The binder covers a surface with two parts: a largely nonpolar face formed by a helix and a neighbouring strand, and an exposed strand edge that leads to a hydrophobic pocket. The target is a predicted bacterial endonuclease distantly related to archaeal Holliday junction resolvase.

Target sequence: MSNFELQEKAVKAATRFIERKGYELLEAGWTSPEGTRIDLVANDEDTLVFIDVTATEYGEGGFEGGKVKRSDLEIAAASWLAGNSPDGEIQVRFDIIDMLVVSADRALLRHHINAFSCGVE

The starting design is a 72-residue minibinder whose two helices lie on the nonpolar face while its C-terminal strand pairs with the strand edge.

Starting sequence: MKEEYSRKTLEKLEESLIKMVERRLAEASEEEREKLIRRYEKIIEDFLELRKKNEEGDKEGKSRLIQEEIEF

Computed backbone of the complex, before any changes:
């Protein structure tokens, strides 16, 4: 599977996961003016969540964590907010979803909620 | 290392915001442009405050890890 095909499938799988958890999806695959991609933008109740999604096939490596540098993702998120203009005070969170694909139709998923608060680069 | 949000990072943030909203600023009335500019300044301020909270306090907004097997 090409890296592009793997990533596209990963974002779809992550979308199903967060929607099952009750998140409201707002964007899938948004690119900032600087070229930074935000894989998912979603609401978790009153919190706007920006999500970096990665996937690795079993045997090619383990869980990789996020692929976007923290400051770049934060800048991209600010750009998204400016273009979508939520009113009033906002609560914002950054998550990482990484996956290890173990077969054609199964993966192990880790959801790192609030990934930038505890030493995650 | 509280200063990893360097002046260069803030300049990138401001530049990105300007690019994203150029169309909206061009279409806005003069009154709406002032409101949009204040909104951008507030978004920048909120992001800086969030990063500051995460670095000094992180203790209130603790990270969590959820693990599942899923259909891929």
């Amino acid at each position: 599977m090409s890296n592009f095909e793997l990533q596209e499938k990963a974002v779809k799988a992550a979308t199903r996961f967060i929607e099952r958890k009750g998140y409201e999806l707002l964007e899938a695959g948004w690119t900032s003016p600087e070229g930074t991609r935000i894989d998912l933008v979603a609401n978790d109740e009153d919190t706007l969540v920006f999500i970096d999604v990665t996937a690795t096939e079993y045997g090619e490596g383990g869980f990789e964590g996020g692929k976007v540098k923290r400051s770049d993702l934060e800048i991209a998120a600010a750009s998204w907010l400016a273009g979508n203009s939520p009113d009033g005070e906002i609560q914002v969170r950054f998550d990482i979803i990484d996956m290890l694909v173990v077969s054609a139709d199964r993966a192990l998923l880790r959801h790192h909620i609030n990934a930038f608060s505890c030493g995650v680069e | 290392m509280k200063e990893e949000y360097s002046r260069k990072t803030l300049e990138k943030l401001e530049e990105s915001l300007i690019k994203m909203v150029e169309r909206r600023l061009a279409e806005a009335s003069e009154e709406e442009r002032e409101k949009l500019i204040r909104r951008y300044e507030k978004i920048i301020e909120d992001f800086l405050e969030l990063r500051k909270k995460n670095e000094e306090g992180d203790k209130e907004g603790k990270s969590r890890l959820i693990q599942e097997e899923i259909e891929f």

All structures and outcomes here come from computation, and none has been measured in a laboratory. Each trial mutates the best binder so far, called the current lead, and is judged against it.

## Trial 1: Positions 13 and 72

What follows from changing leucine 13 to tyrosine and phenylalanine 72 to asparagine?

Prediction: The modelled interface deteriorates, and both mutations are dropped. Binder Leu13 rests on target Ile75 and Ala78, while Phe72 fills a target pocket that includes Leu6, Ala10, Ala13, Met99 and Val101. A small polar amide probably suits that pocket poorly, but the variant cannot be placed reliably, and either mutation could contribute.

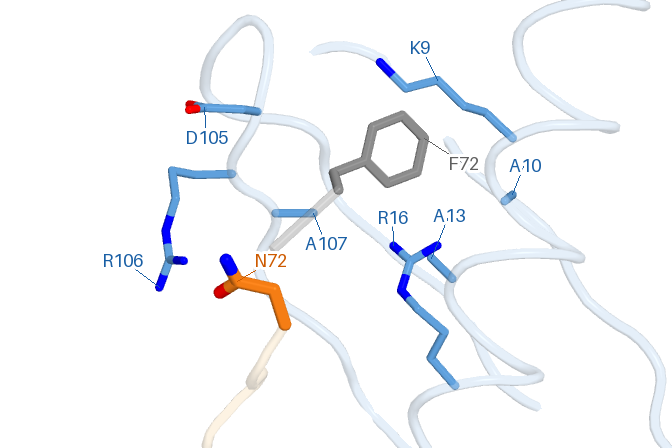
Phenylalanine 72 (gray, old) to asparagine (orange, new), overlaid on the earlier pose, with target residues including Ala10, Ala13 and Asp105 in blue. Only one of the repeated predictions is pictured each time, with dashes for its possible hydrogen bonds; only those that persist from model to model count as bonds in the text.

## Trial 2: Positions 64 and 67

How does the binder fare with arginine 64 to phenylalanine and glutamine 67 to isoleucine?

Prediction: The modelled interface holds steady, so the current lead stays. Binder residue 64 keeps its backbone hydrogen bond and packing with target Ile113, and residue 67 still lies against target Arg110. Strands pair through their backbones, which may explain the tolerance.

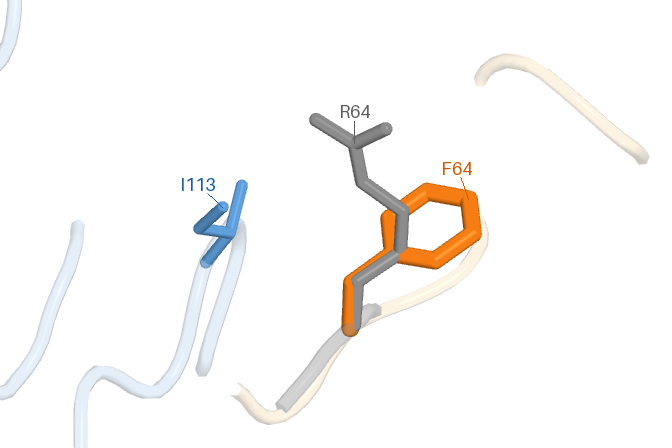
Arginine 64 to phenylalanine, beside target Ile113.

## Trial 3: Positions 20 and 21

What do methionine 20 to histidine and valine 21 to serine do in the first helix?

Prediction: Little changes, and neither is kept. Binder Met20 touches target Pro33 and Ser79, whereas histidine touches target Ile75, apparently an even trade. Position 21 has no consistent partner in either form.

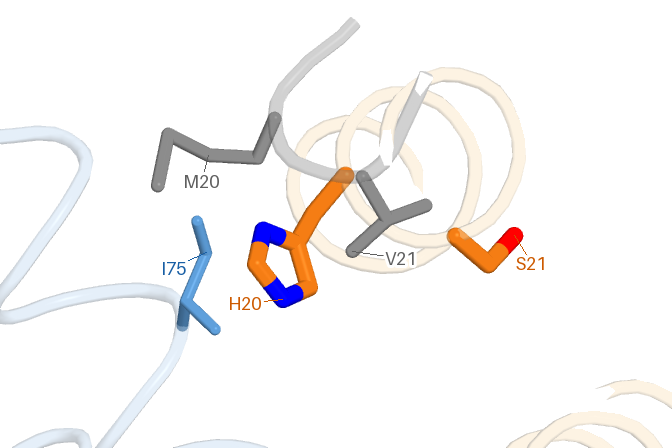
Methionine 20 to histidine and valine 21 to serine near target Ile75, with the old binder overlaid on the new pose.

## Trial 4: Position 72

What is the effect of phenylalanine 72 to serine alone?

Prediction: This mutation makes the modelled interface deteriorate and is discarded. It removes the ring from the target's hydrophobic pocket, and no dependable binding arrangement emerges. Serine could in principle retain the backbone hydrogen bond to target Asp105, so lost side-chain packing is the likely cause.

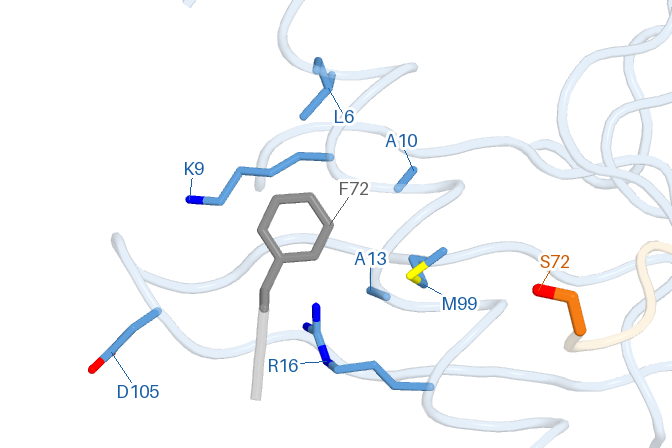
Phenylalanine 72 to serine, overlaid on the earlier pose among target Leu6, Ala10, Ala13 and Met99.

## Trial 5: Positions 17 and 67

What happens with leucine 17 to glutamate and glutamine 67 to asparagine?

Prediction: The modelled interface deteriorates, leaving the current lead in place. Binder Leu17 contacts target Ala78, and Gln67 contacts target Arg110. A charge beside the nonpolar face may be costly, but the variant's placement is uncertain and the two effects cannot be separated.

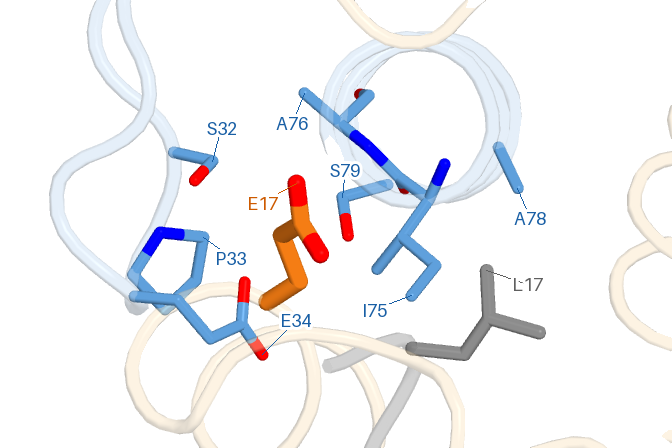
Leucine 17 to glutamate, overlaid on the earlier pose near target Pro33, Glu34, Ile75 and Ala78.

## Trial 6: Positions 13 and 43

How do leucine 13 to tryptophan and isoleucine 43 to tryptophan compare with the current lead?

Prediction: They come out about level and are not adopted. Binder residue 13 trades target Ile75 and Ala78 for Glu74, while residue 43 keeps target Ala82 but leaves Ala78 and Leu81. The binder shifts, perhaps making room for the large rings.

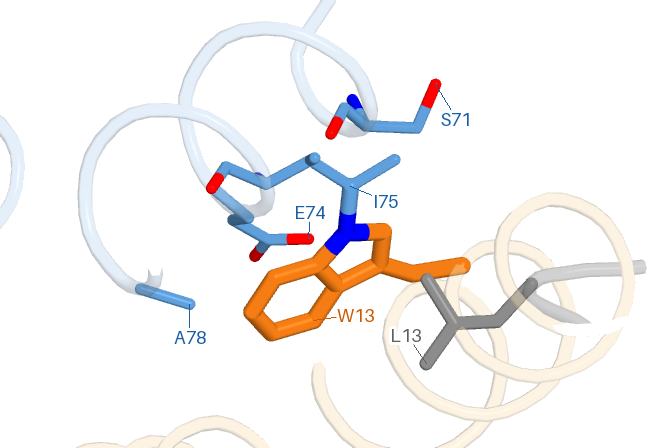
Leucine 13 to tryptophan near target Glu74, Ile75 and Ala78, with the old binder overlaid on the new pose.

## Trial 7: Position 46

What does aspartate 46 to alanine do in the second helix?

Prediction: The modelled interface improves greatly, and this variant becomes the current lead. Binder Asp46 has no stable partner, whereas alanine settles against target Ala78. The binder repositions, bringing its Glu14 to target Ser71 and moving its Leu17 to target Ile75. Removing an unpaired charge probably lets the helix sit more comfortably on the nonpolar face.

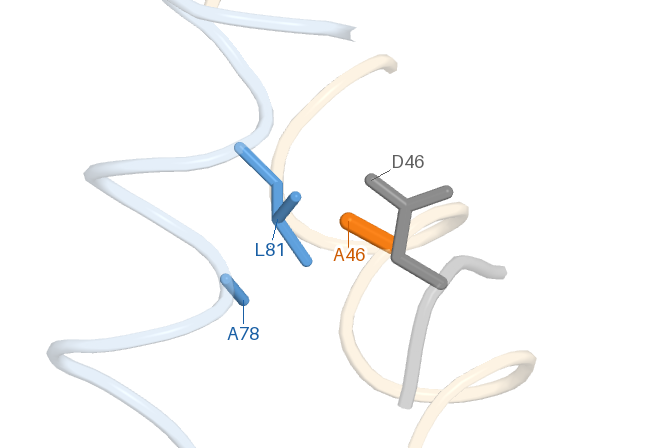
Aspartate 46 to alanine near target Ala78 and Leu81, with the old binder overlaid on the new pose.

## Trial 8: Positions 39 and 50

What results from arginine 39 to phenylalanine with leucine 50 to isoleucine?

Prediction: The modelled interface deteriorates sharply, and the pair is rejected. Binder Arg39 touches target Pro33 and forms a salt bridge with target Glu34; phenylalanine meets target Ala82 instead. Isoleucine stays on the nonpolar face but exchanges target Val92 for Ala77. The lost charge pair, the altered branching or both could be responsible.

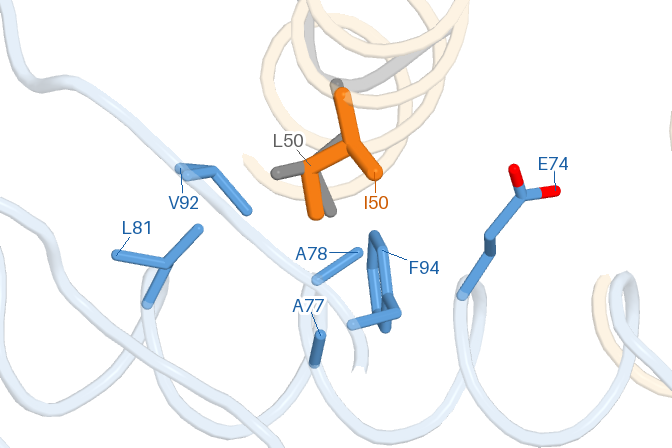
Leucine 50 to isoleucine, with target Ala77, Ala78, Leu81, Val92 and Phe94.

## Trial 9: Positions 67 and 69

How does the design respond to glutamine 67 to glycine and glutamate 69 to isoleucine?

Prediction: A large deterioration of the modelled interface rules both out. Glycine only grazes target Leu109 and Arg110, and its flexibility may loosen the binder's strand. Isoleucine keeps the contact with target Leu108 but loses glutamate's packing and salt bridge with target Arg106.

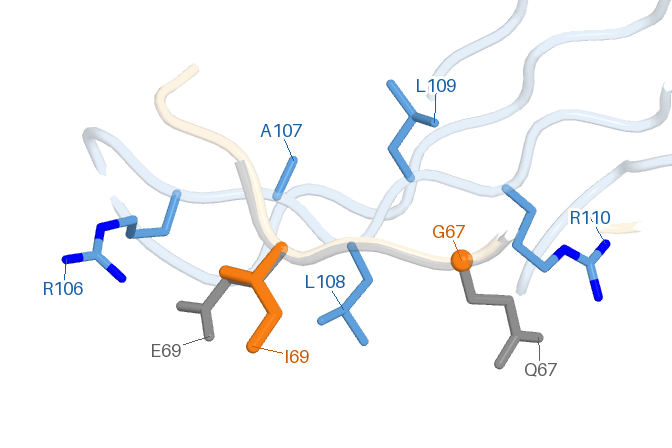
Glutamate 69 to isoleucine and glutamine 67 to glycine, along target Arg106 through Arg110.

## Trial 10: Position 50

What comes of changing leucine 50 to arginine?

Prediction: The modelled interface improves, and Arg50 is carried forward. Leucine lies against target Ala78, Leu81, Val92 and Phe94, whereas arginine hydrogen-bonds to the backbone of Val92. Binder Lys42 and Lys62 also gain hydrogen bonds, to target Asp87 and Asn114 respectively. These polar links seem to outweigh the lost packing.

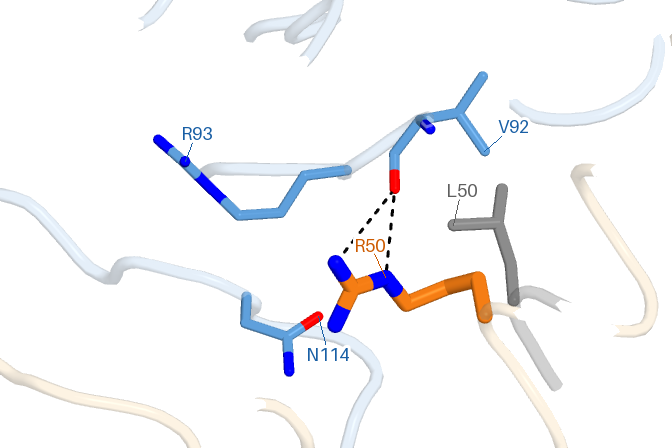
Leucine 50 to arginine near target Val92, Arg93 and Asn114, with the old binder overlaid on the new pose.

## Trial 11: Position 60

What does glutamate 60 to valine do in the binder's loop?

Prediction: With valine the modelled interface deteriorates, so glutamate stays. Glu60 only brushes target Asn114, and valine has no lasting contact, so the cause may be indirect. Binder Lys42 and Arg50 lose their hydrogen bonds to the backbones of target Asp87 and Val92, although Arg50 gains packing and a salt bridge to target Glu74.

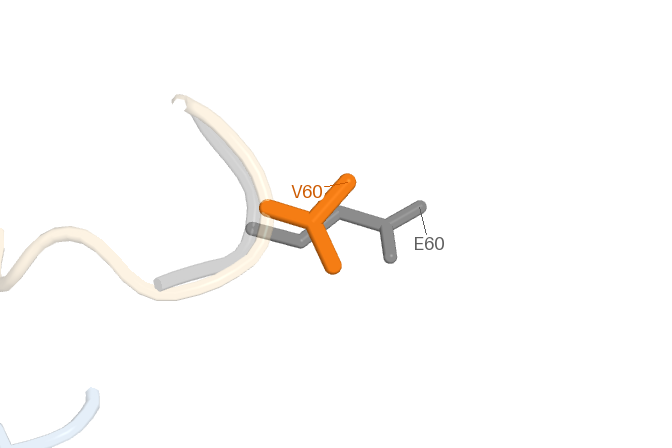
Glutamate 60 to valine, with no target residue near enough to draw.

## Trial 12: Positions 5 and 53

Where do tyrosine 5 to aspartate and lysine 53 to leucine leave the design?

Prediction: The modelled interface is essentially unchanged, and the current lead stands. Binder position 5 has no regular partner either way, and leucine gives up lysine's hydrogen bond to target Gln91. New contacts, including binder Met1 with target Arg70 and binder Thr9 with target Ser71, may compensate.

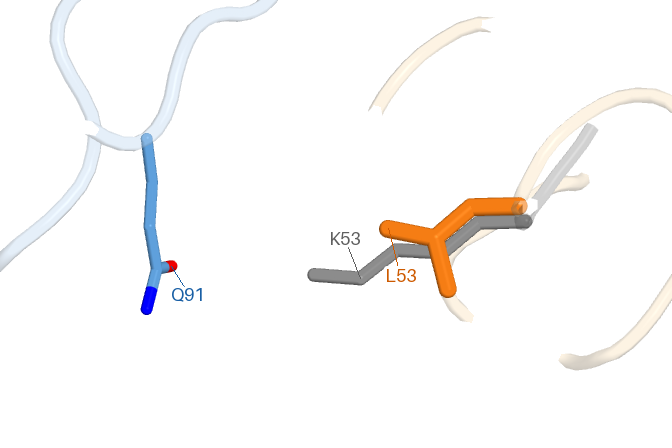
Lysine 53 to leucine, beside target Gln91.

## Trial 13: Positions 13 and 54

What is the outcome of leucine 13 to asparagine and asparagine 54 to serine?

Prediction: The modelled interface deteriorates, and neither is retained. Binder residue 13, without a firm contact in the current lead, now touches target Ser71. Residue 54 keeps target Ser117 but loses its hydrogen bond to target Asn114, perhaps because serine is too short. Either mutation could share the blame.

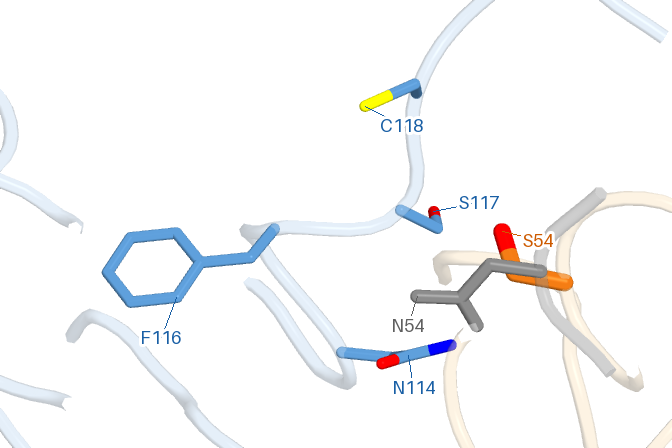
Asparagine 54 to serine, near target Asn114, Phe116 and Ser117.

## Trial 14: Position 47

How does phenylalanine 47 to glutamine fare?

Prediction: The modelled interface deteriorates severely, so phenylalanine remains. Its ring spans target Glu74, Ala77, Ala78, Leu81, Val92 and Phe94, and with glutamine the binder finds no convincing position. A flexible polar side chain apparently cannot replace this hydrophobic anchor.

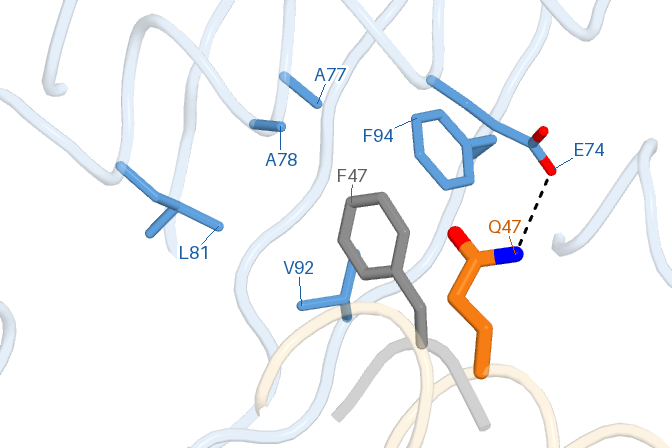
Phenylalanine 47 to glutamine, among target Ala77, Ala78, Leu81, Val92 and Phe94.

## Trial 15: Positions 17 and 69

What follows from leucine 17 to glycine and glutamate 69 to threonine?

Prediction: The modelled interface deteriorates markedly, and both are dropped. Glycine loses leucine's contact with target Ile75 and may destabilize the binder's helix. Threonine retains target Leu108 but not the salt bridge to target Arg106. Trial 9 loses the same bridge, which suggests that it matters, though neither trial isolates it.

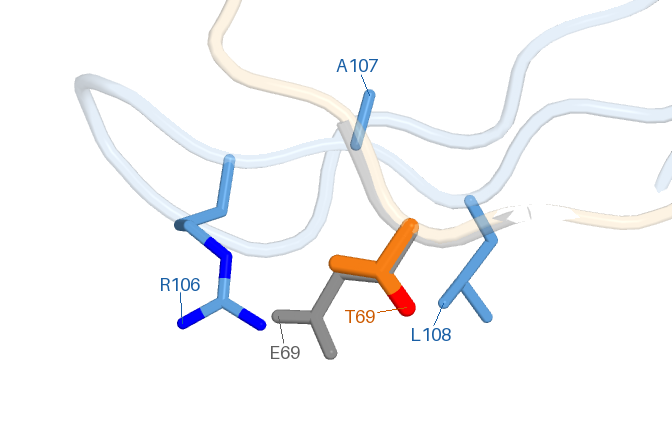
Glutamate 69 to threonine, beside target Arg106, Ala107 and Leu108.

## Trial 16: Positions 42 and 72

What happens with lysine 42 to alanine and phenylalanine 72 to leucine?

Prediction: The pair makes the modelled interface deteriorate and is set aside. Alanine cannot make lysine's hydrogen bonds to the backbone of target Pro86, Asp87 and Gly88. Leucine keeps target Val101 and Asp105 through Ala107, but no longer reaches Leu6, Lys9, Ala10, Ala13 or Met99. Both losses plausibly contribute.

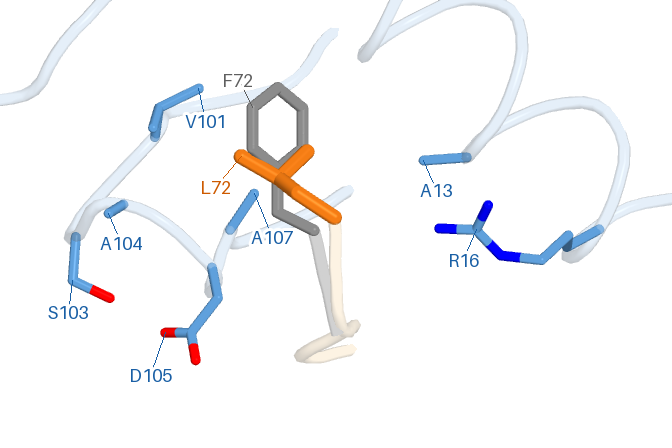
Phenylalanine 72 to leucine, near target Ala13, Arg16, Val101 and Asp105.

## Trial 17: Positions 53 and 71

What is the effect of lysine 53 to leucine with glutamate 71 to proline?

Prediction: The modelled interface improves, and both join the current lead. Hydrogen bonds to target Gln91 and Arg16 disappear, and proline makes only glancing contacts, but binder Lys62 gains packing on target Gly119, Val120 and Glu121. Proline may stiffen the binder next to Phe72. Leu53 also appears in the neutral trial 12, which hints at a role for proline without proving it.

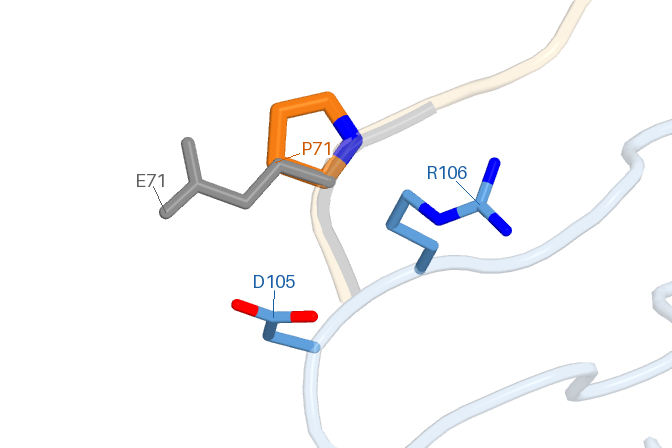
Glutamate 71 to proline, beside target Asp105 and Arg106.

## Trial 18: Positions 5 and 63

How does the binder fare with tyrosine 5 to aspartate and serine 63 to proline?

Prediction: Here the modelled interface deteriorates, and the current lead stays. Aspartate gains a contact with target Val120. Binder Ser63 makes backbone hydrogen bonds with target Gly119 and Glu121, whereas proline simply rests on target Ser117. Proline lacks a backbone amide hydrogen, a plausible cause that is not tested alone.

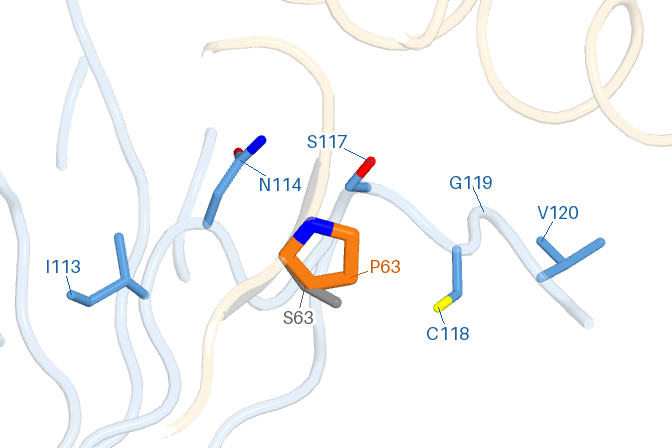
Serine 63 to proline, near target Ser117, Gly119 and Val120.

## Trial 19: Positions 5 and 24

What results from tyrosine 5 to aspartate with arginine 24 to glutamate?

Prediction: The modelled interface improves, and both are kept. Binder position 5 remains without a consistent partner, while residue 24 loses its salt bridge to target Glu34 and only skims target Ala82. Contacts along the first helix rearrange, with binder Thr9 reaching target Arg70 and Ser71 as binder Leu17 and Met20 leave target Ile75. These changes do not clearly explain the gain.

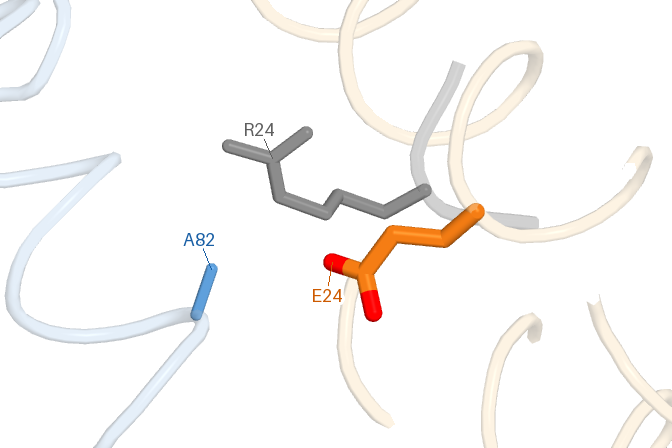
Arginine 24 to glutamate near target Ala82, with the old binder overlaid on the new pose.

## What this target wants

The best design is that of trial 19, whose modelled interface is confidently predicted and greatly improved over the start. It carries tyrosine 5 to aspartate, arginine 24 to glutamate, aspartate 46 to alanine, leucine 50 to arginine, lysine 53 to leucine and glutamate 71 to proline.

Final sequence: MKEEDSRKTLEKLEESLIKMVERELAEASEEEREKLIRRYEKIIEAFLERRKLNEEGDKEGKSRLIQEEIPF

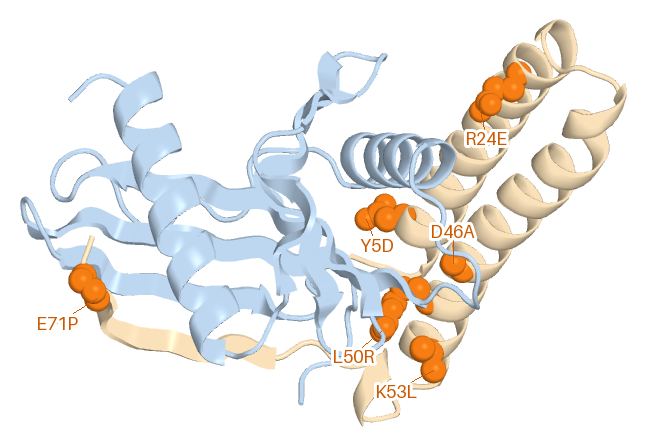
The final complex, with the target pale blue, the binder pale orange and side chains that differ from the start as orange spheres.

The predictions favor two aromatic anchors on the binder: Phe47 on the nonpolar face and Phe72 in the pocket. Near Phe47, they prefer a small, uncharged alanine at 46 and an arginine at 50 that reaches the backbone of target Val92. Single mutations support each of these choices.

Paired mutations give less certain support to keeping binder Glu69 opposite target Arg106, Lys42 against the backbone of the target's loop, and Asn54 beside target Asn114. The binder's strand pairs with the target through its backbone at 64, 66, 68 and 70, and tolerates hydrophobic replacements at 64 and 67.

The predictions disfavor polar replacements for either anchor, aspartate at 46 and valine at 60. More tentatively, they argue against glycine at 17 or 67 and glutamate at 17. Proline is accommodated at 71 but appears best avoided at 63, where the binder's backbone bonds to the target's tail.